The target is an exo-alpha-sialidase from Bacteroidales.

Target sequence: MPTMVSSGRELICISQKDAHHLDYSTNDGRTWTPRYANSSYGTFLDLLYYGQELLAITSKGLYYSTNDGRTWTPRFTGTTYGDFLTLVNGGKELLAQTSKGLYYSTNEGRTWIKRP

Starting minibinder: MVKDHEQFDDNIQELLKEGASSELLSLFMQLKALMNKMKITKKIIAELKKIKKEILSSPEFKKEKKKPGNEMIKAVYGIFKIVDKVIKEAQ

In silico complex, binder last:
Amino acid sequence: MPTMVSSGRELICISQKDAHHLDYSTNDGRTWTPRYANSSYGTFLDLLYYGQELLAITSKGLYYSTNDGRTWTPRFTGTTYGDFLTLVNGGKELLAQTSKGLYYSTNEGRTWIKRP
Amino acid sequence: MVKDHEQFDDNIQELLKEGASSELLSLFMQLKALMNKMKITKKIIAELKKIKKEILSSPEFKKEKKKPGNEMIKAVYGIFKIVDKVIKEAQ
């Protein structure tokens, strides 16, 4: 099931036509409109609302948006933790599976600690 | 579909609350990574089934299953319901 999130009034998904793009829907996924159609940040792999932000894993790293995916800012783009594969909302902690193992963050993905 | 993603994460939060090991949590995270693929191939279905088996056969799961009204067990089966739906829809 491809990644899809809700902003409350909209659904937002990774475009099935092009993983560099995001689409949104205001009618429960019946129709989709482009939201983000730029390749600047690579391909989207995962989306997660966490706190006041929309987080994304892309092929270039971890990014965040404060405007429902219209613009993006780097959160972590280094290689220290390996390749991010998926995010989970763990409540008070953010969980990430990476190529190097299971990590958690208590600061919205700015830094990560490997779970023992 | 959005509801299933949120329910998956809610069940992970319950596993964390119940003290699930990192080994067990990593298996569920691997399930989510596979389920999030744009195309669920026969190879992905086989891997999903293999991981479910690995969780069910783990000493940790078997120990917890013996406890009446176990919230960790409810969370495991909550995730499996979502995984099984993905497998069914891909076949």

Every structure here, and every gain, loss or lack of change, is computed rather than measured.

The first candidate makes the swap A20E in a binder loop, where the alanine only grazes target R115. The change is computed to be neutral, so the starting design remains the reference, the best design so far and the basis for the next candidate. The glutamate also just grazes R115, and no salt bridge appears despite their opposite charges.

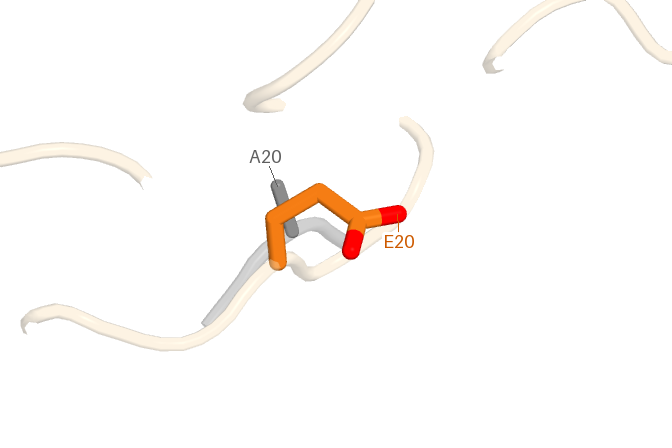
Close-up of A20E, with the old side chain gray and the new one orange; target residues, otherwise blue, are too distant to be drawn. The close-ups each come from a single predicted structure, whose polar contacts are dashed; the text counts only contacts that most of the models share.

The next candidate pairs H5Y in helix 1 with N36Q in helix 2. Binder H5 rests against target M1 and hydrogen-bonds to the backbone of target P2, while binder N36 only brushes target M1, P2, T3, D46 and T86. The pair is computed to be favorable and becomes the reference. Y5 now bonds to the backbone of target M1, as does binder K37, and Q36 bonds to target T3 and D46. The longer glutamine may reach these polar partners more easily, but neither swap can be credited alone.

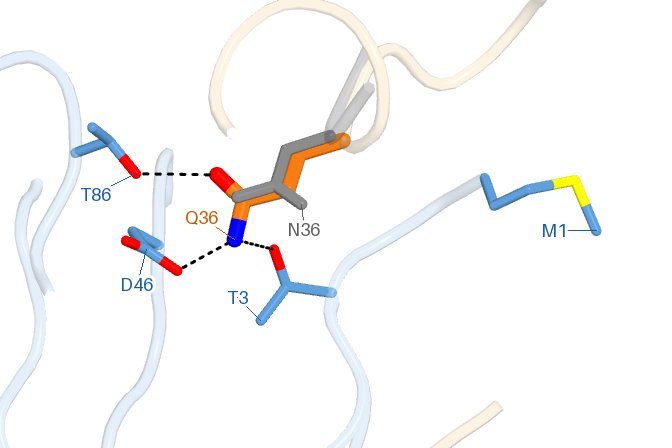
N36Q with target M1, T3, D46 and T86.

K32E reverses a charge in helix 2, where the lysine hydrogen-bonds to the backbone of target L87 and lies against target V88. This is computed to be strongly unfavorable and is discarded. The glutamate keeps the V88 contact but loses the hydrogen bond. Farther off, binder V2 leaves target M4 and V5, and binder Y5 loses its bond to target M1. Lysine can donate a hydrogen bond to a backbone carbonyl and glutamate cannot, so the swap probably removes an anchor on this target strand.

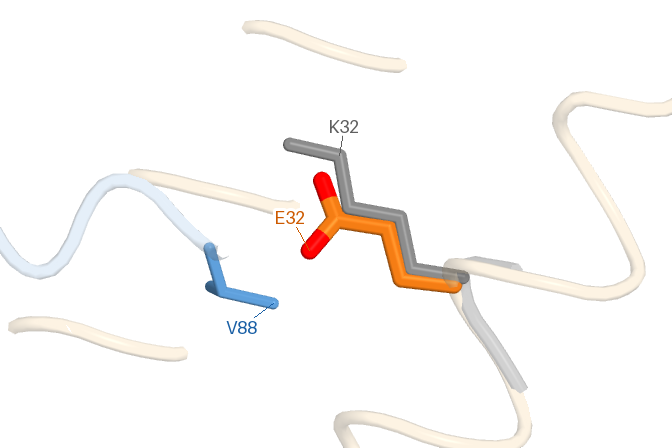
K32E beside target V88, with the old binder laid onto the new pose.

In the loop after helix 2, K37R replaces a lysine whose backbone bonds to that of target M1. The computed effect is neutral, and the lysine stays. Arginine makes the same bond, as might be expected when the side chain takes no part in it.

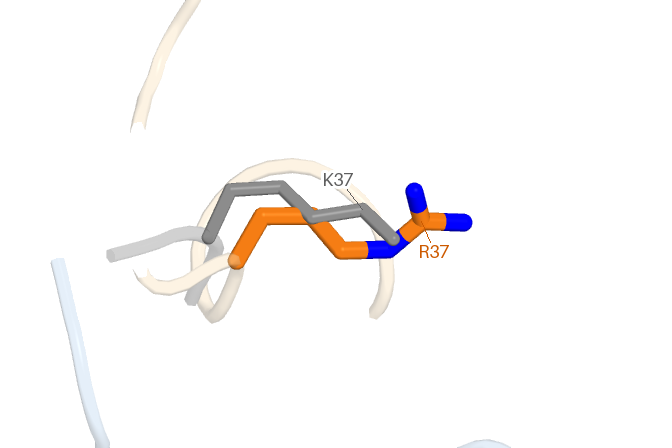
K37R, with no target residue near enough to draw.

S22A removes a hydroxyl from helix 2, where the serine bonds to the backbone of target P116. It is computed to make no real difference and is not adopted. The alanine sits against target R115 instead, which suggests that the bond is either worth little or offset by this contact.

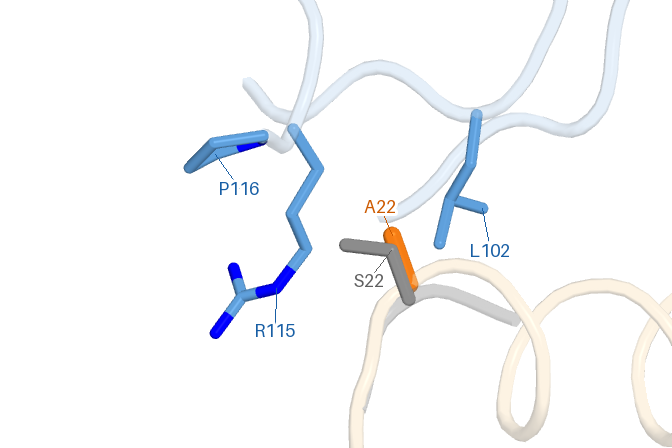
S22A with target L102, R115 and P116.

M35G strips the side chain from a helix 2 residue that shares a backbone hydrogen bond with target M1. The swap is computed to be neutral, leaving the reference unchanged. Glycine preserves the bond, so the methionine side chain seems to add little to the interface.

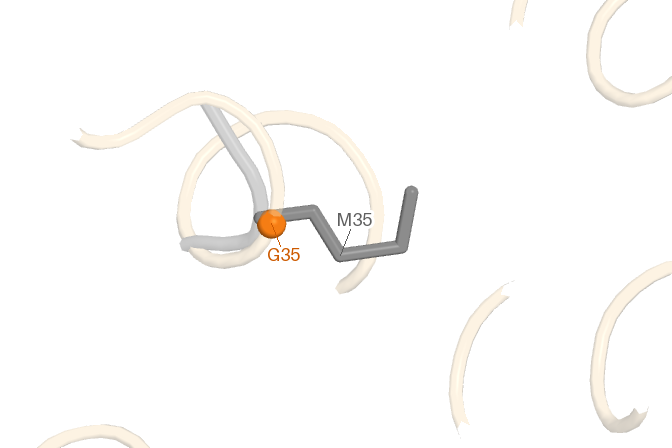
M35G, with no target residue in drawing range.

S22Y puts an aromatic ring in place of the helix 2 serine that bonds to the backbone of target P116. This candidate is computed to be unfavorable and is dropped. The tyrosine bonds to target R115 and leans on both R115 and P116, but binder L16 loses target E93 and L95, and binder L25 loses target L102. The bulky ring may prop the helices away from the target, gaining local contacts at the expense of the leucines' packing.

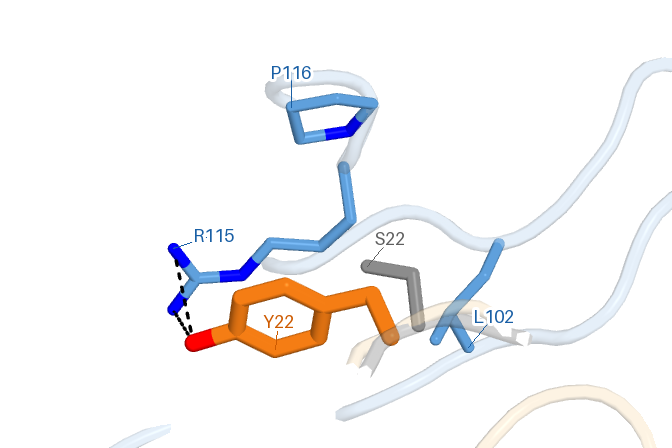
S22Y with target L102, R115 and P116.

The swap I40L alters a binder loop residue in only glancing contact with target M1. Its effect is computed to be neutral, and isoleucine is retained. Leucine is just as peripheral, so the branching of this side chain probably matters little.

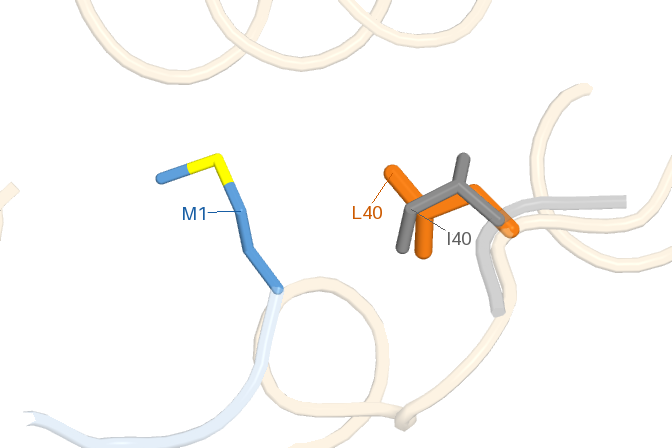
I40L beside target M1.

A33V enlarges a helix 2 alanine that scarcely reaches target T86. The swap is computed to be favorable and joins H5Y and N36Q in the reference. Valine nestles against target L85, T86 and Q97. Elsewhere, binder F8 meets target V88 and binder S22 bonds to target R115, though binder M29 loses target T86. The added methyl groups likely fill space over the target's strands that alanine leaves open.

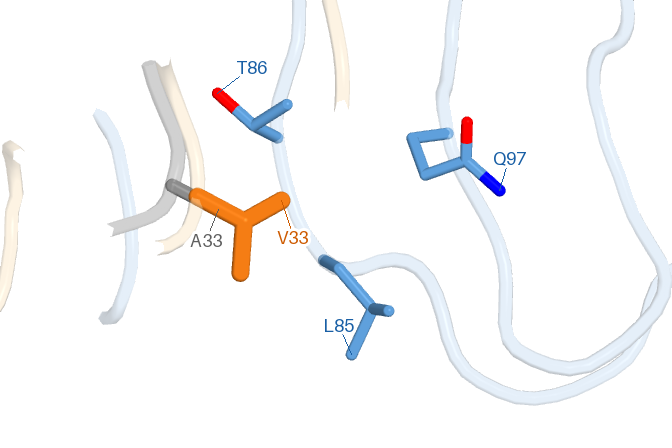
A33V with target L85, T86 and Q97.

M1L and M29F come together. Binder M1, at the start of the chain, touches the target's own M1, while M29 in helix 2 lies among target V88, L95, A96, Q97 and L102. Computed to be unfavorable, the combination is set aside. L1 has no lasting contact, and although F29 keeps the same neighbors, binder F8, L16 and S22 lose their packing against target V88, E93 and R115, respectively. A rigid ring may fit this largely nonpolar patch less well than flexible methionine, but either swap could be responsible.

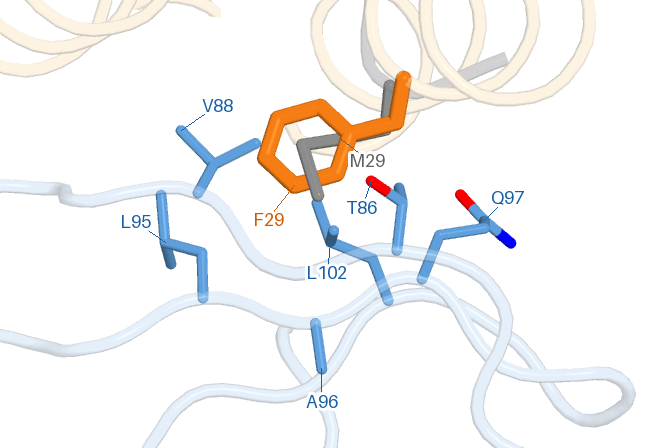
M29F among target T86, V88, L95, A96, Q97 and L102.

Another candidate combines K32N with M38H. The helix 2 lysine bonds to the backbone of target L87 and touches target V88, and the loop methionine rests on target Q16. The result is computed to be unfavorable, so neither is kept. H38 still meets Q16, whereas N32 trades the lysine's contacts for a bond to target T86, and binder Y5 loses its bond to target M1. Asparagine is probably too short to stand in for lysine. That fits K32E, though M38H may also contribute.

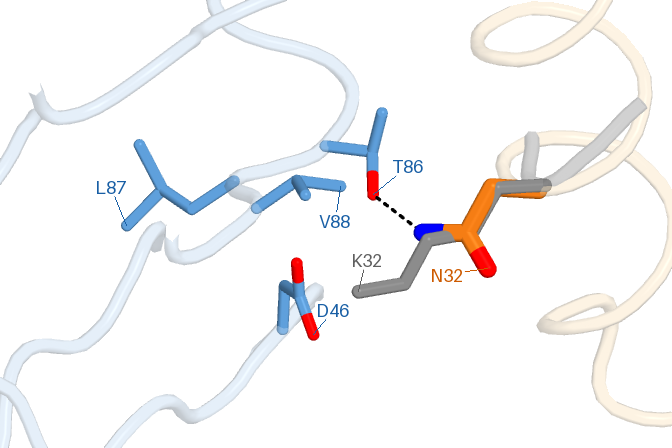
K32N with target D46, T86, L87 and V88.

M1S shortens the binder's first residue, which lies against target M1. This is computed to be neutral, and the reference stands. Serine makes only faint contact and binder K37 loses its backbone bond, while binder Y5 picks up target P2 and T3. The methionine thus looks dispensable, which points toward M29F as the costly half of the earlier pair without proving it.

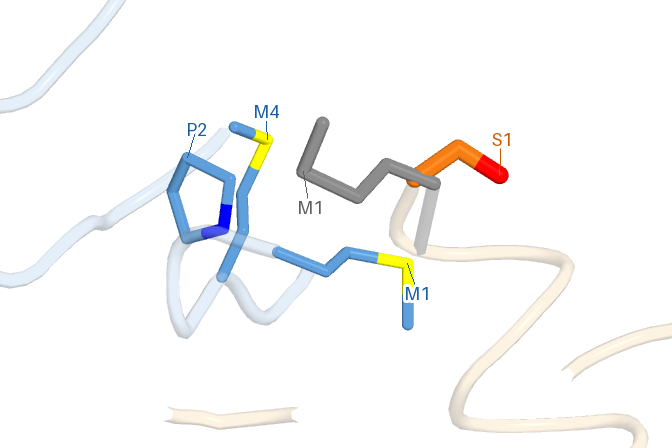
M1S with target M1, P2 and M4.

In helix 3, K43A replaces a lysine that makes no persistent contact with the target. The computed outcome is neutral, and the swap is not carried forward. Alanine makes none either, so the position appears to lie outside the interface.

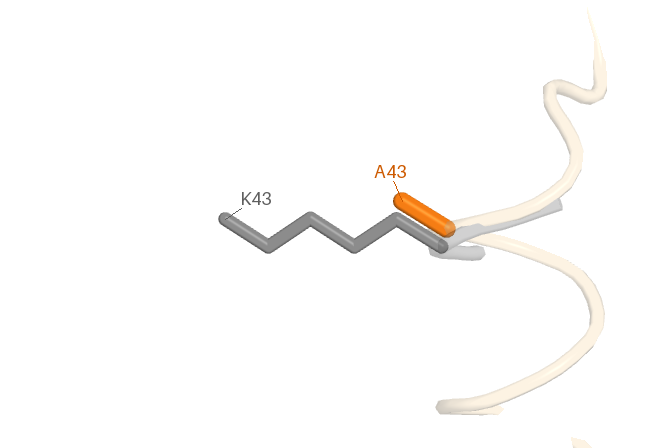
K43A, with no target residue close enough to show.

Y5E and D9E place glutamates along helix 1. Binder Y5 touches target M1 and bonds to its backbone, and binder D9 touches target V88 and N89 and bonds to the latter's backbone. Together the swaps are computed to be neutral and are not adopted. E5 bonds to the backbone of target M4, and E9 keeps only its packing against N89. Binder K32 gains a salt bridge to target D46 as binder Q36 loses its bond there, so gains and losses may roughly cancel.

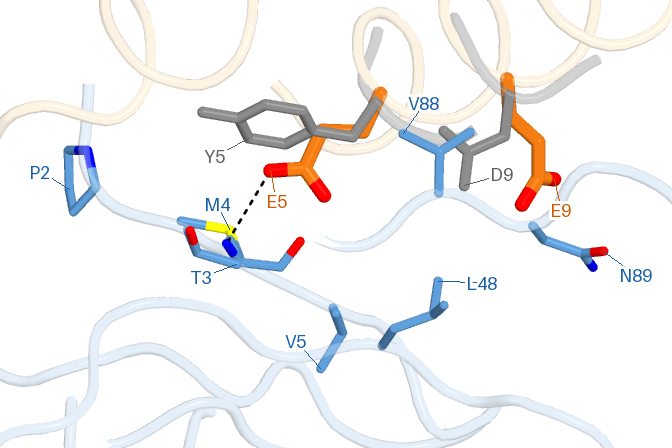
Y5E and D9E with target P2, T3, M4, V5, L48, V88 and N89.

E6K is tried alongside Q36N. Binder E6 in helix 1 has no regular target partner, while Q36 in helix 2 now bonds to target D46 and T86. This pair is computed to be neutral, and the reference keeps E6 and Q36. K6 finds no partner, N36 makes the same bonds as glutamine, and binder Y5 loses target M1. In this background either amide seems to serve, which weakens the idea that glutamine's reach explains the earlier gain.

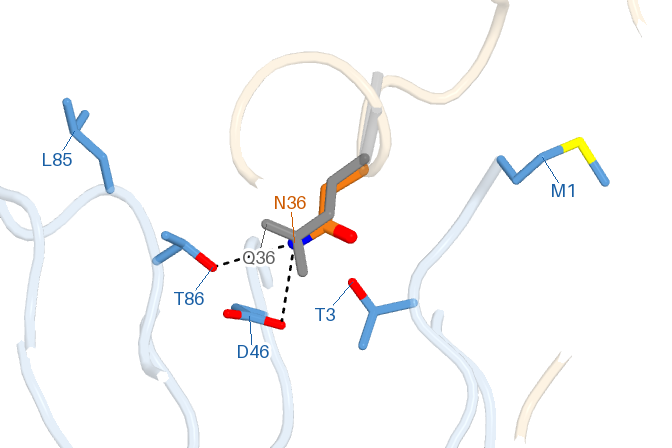
Q36N with target M1, T3, D46, L85 and T86.

L27K adds a charge to helix 2 at a leucine with no sustained target contact. It is computed to have a neutral effect, and leucine stays. The lysine does not engage the target either, probably because it points away from the binding face.

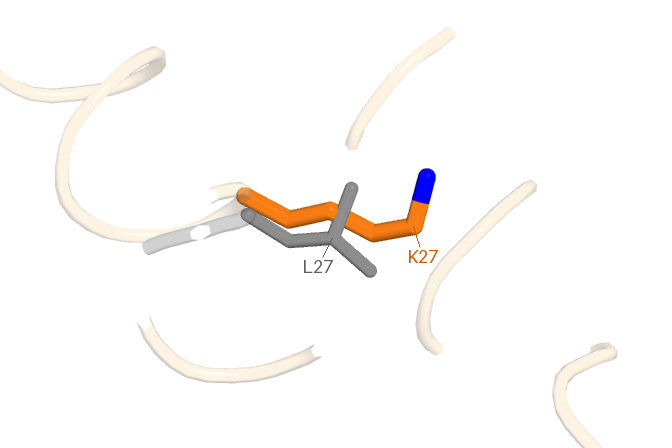
L27K, with no target residue near enough to appear.

M1Q and Y5W change the binder's first residue and the helix 1 tyrosine. Both touch target M1, and the tyrosine also bonds to its backbone. The candidate is computed to be neutral and does not replace the reference. Q1 and W5 each touch target M1 and bond to the backbone of target P2, and Q1 also reaches target M4, but binder K37 loses its backbone bond. This end of the target seems to accept several arrangements about equally.

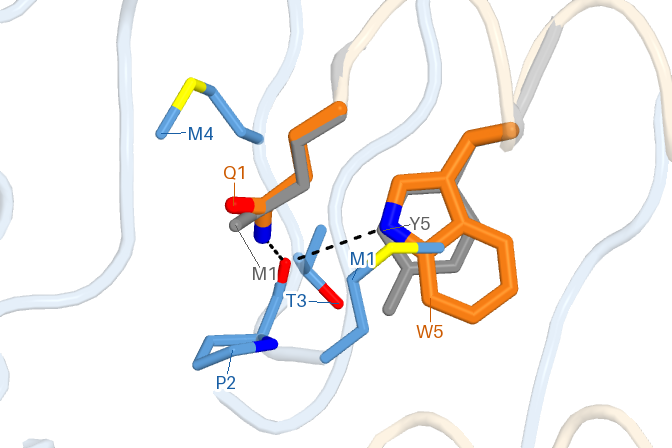
M1Q and Y5W with target M1, P2, T3 and M4.

S22N replaces the helix 2 serine, which in the current reference touches and hydrogen-bonds to target R115. The swap is computed to be neutral, so serine remains. Asparagine keeps both interactions, although binder L16 loses target E93. With alanine also tolerated and tyrosine disfavored, size appears to matter more here than hydrogen bonding.

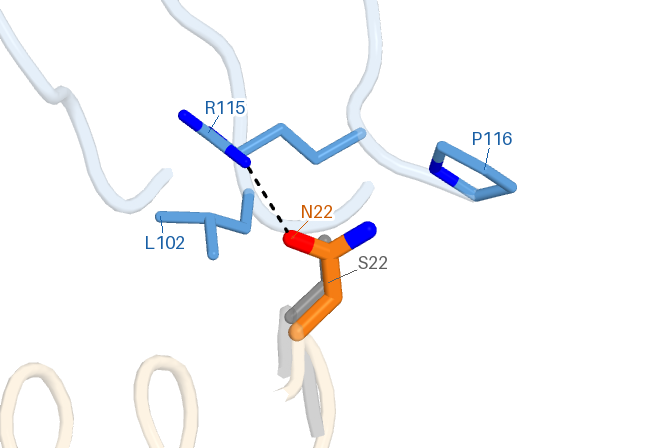
S22N with target L102, R115 and P116.

The best design overall carries H5Y, A33V and N36Q. It is computed to be favorable relative to the start, and its interface is predicted with confidence.

Final sequence: MVKDYEQFDDNIQELLKEGASSELLSLFMQLKVLMQKMKITKKIIAELKKIKKEILSSPEFKKEKKKPGNEMIKAVYGIFKIVDKVIKEAQ

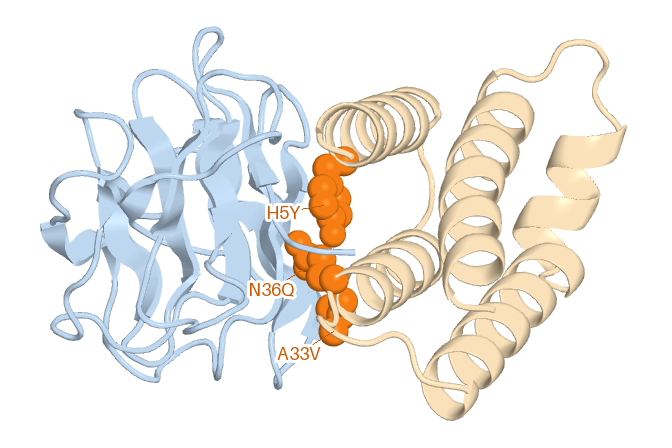
The final complex, with the target pale blue, the binder pale orange and the side chains that differ from the start as orange spheres.

The predictions favor a binder whose helix 2 fits closely over the target's strands. They prefer valine to alanine at binder position 33, against target L85, T86 and Q97, and this is the only gain traced to a single swap. They also favor lysine at 32, bonded to the backbone of target L87, and probably a flexible nonpolar methionine at 29, in the patch around target V88, L95 and L102. At 36, either glutamine or asparagine can bond to target D46 and T86.

Helix 1 supplies much of the remaining interface. Nonpolar binder F8, I12 and L16 cover target V88 and L95, and polar D9 and Q13 bond to the backbone of target N89, though of these only D9 is varied. Tyrosine at binder position 5 arrives with a favorable pair, but tryptophan and glutamate are tolerated in other pairs. Binder positions 35 and 37 hold target M1 through their backbones and accept the side chains tried.

The predictions argue against an acidic residue at binder position 32 above all, and against a bulky ring at 22. Less certainly, since those swaps have companions, they disfavor a short amide at 32 and an aromatic at 29. New local contacts do not appear to pay when they displace the packing nearby.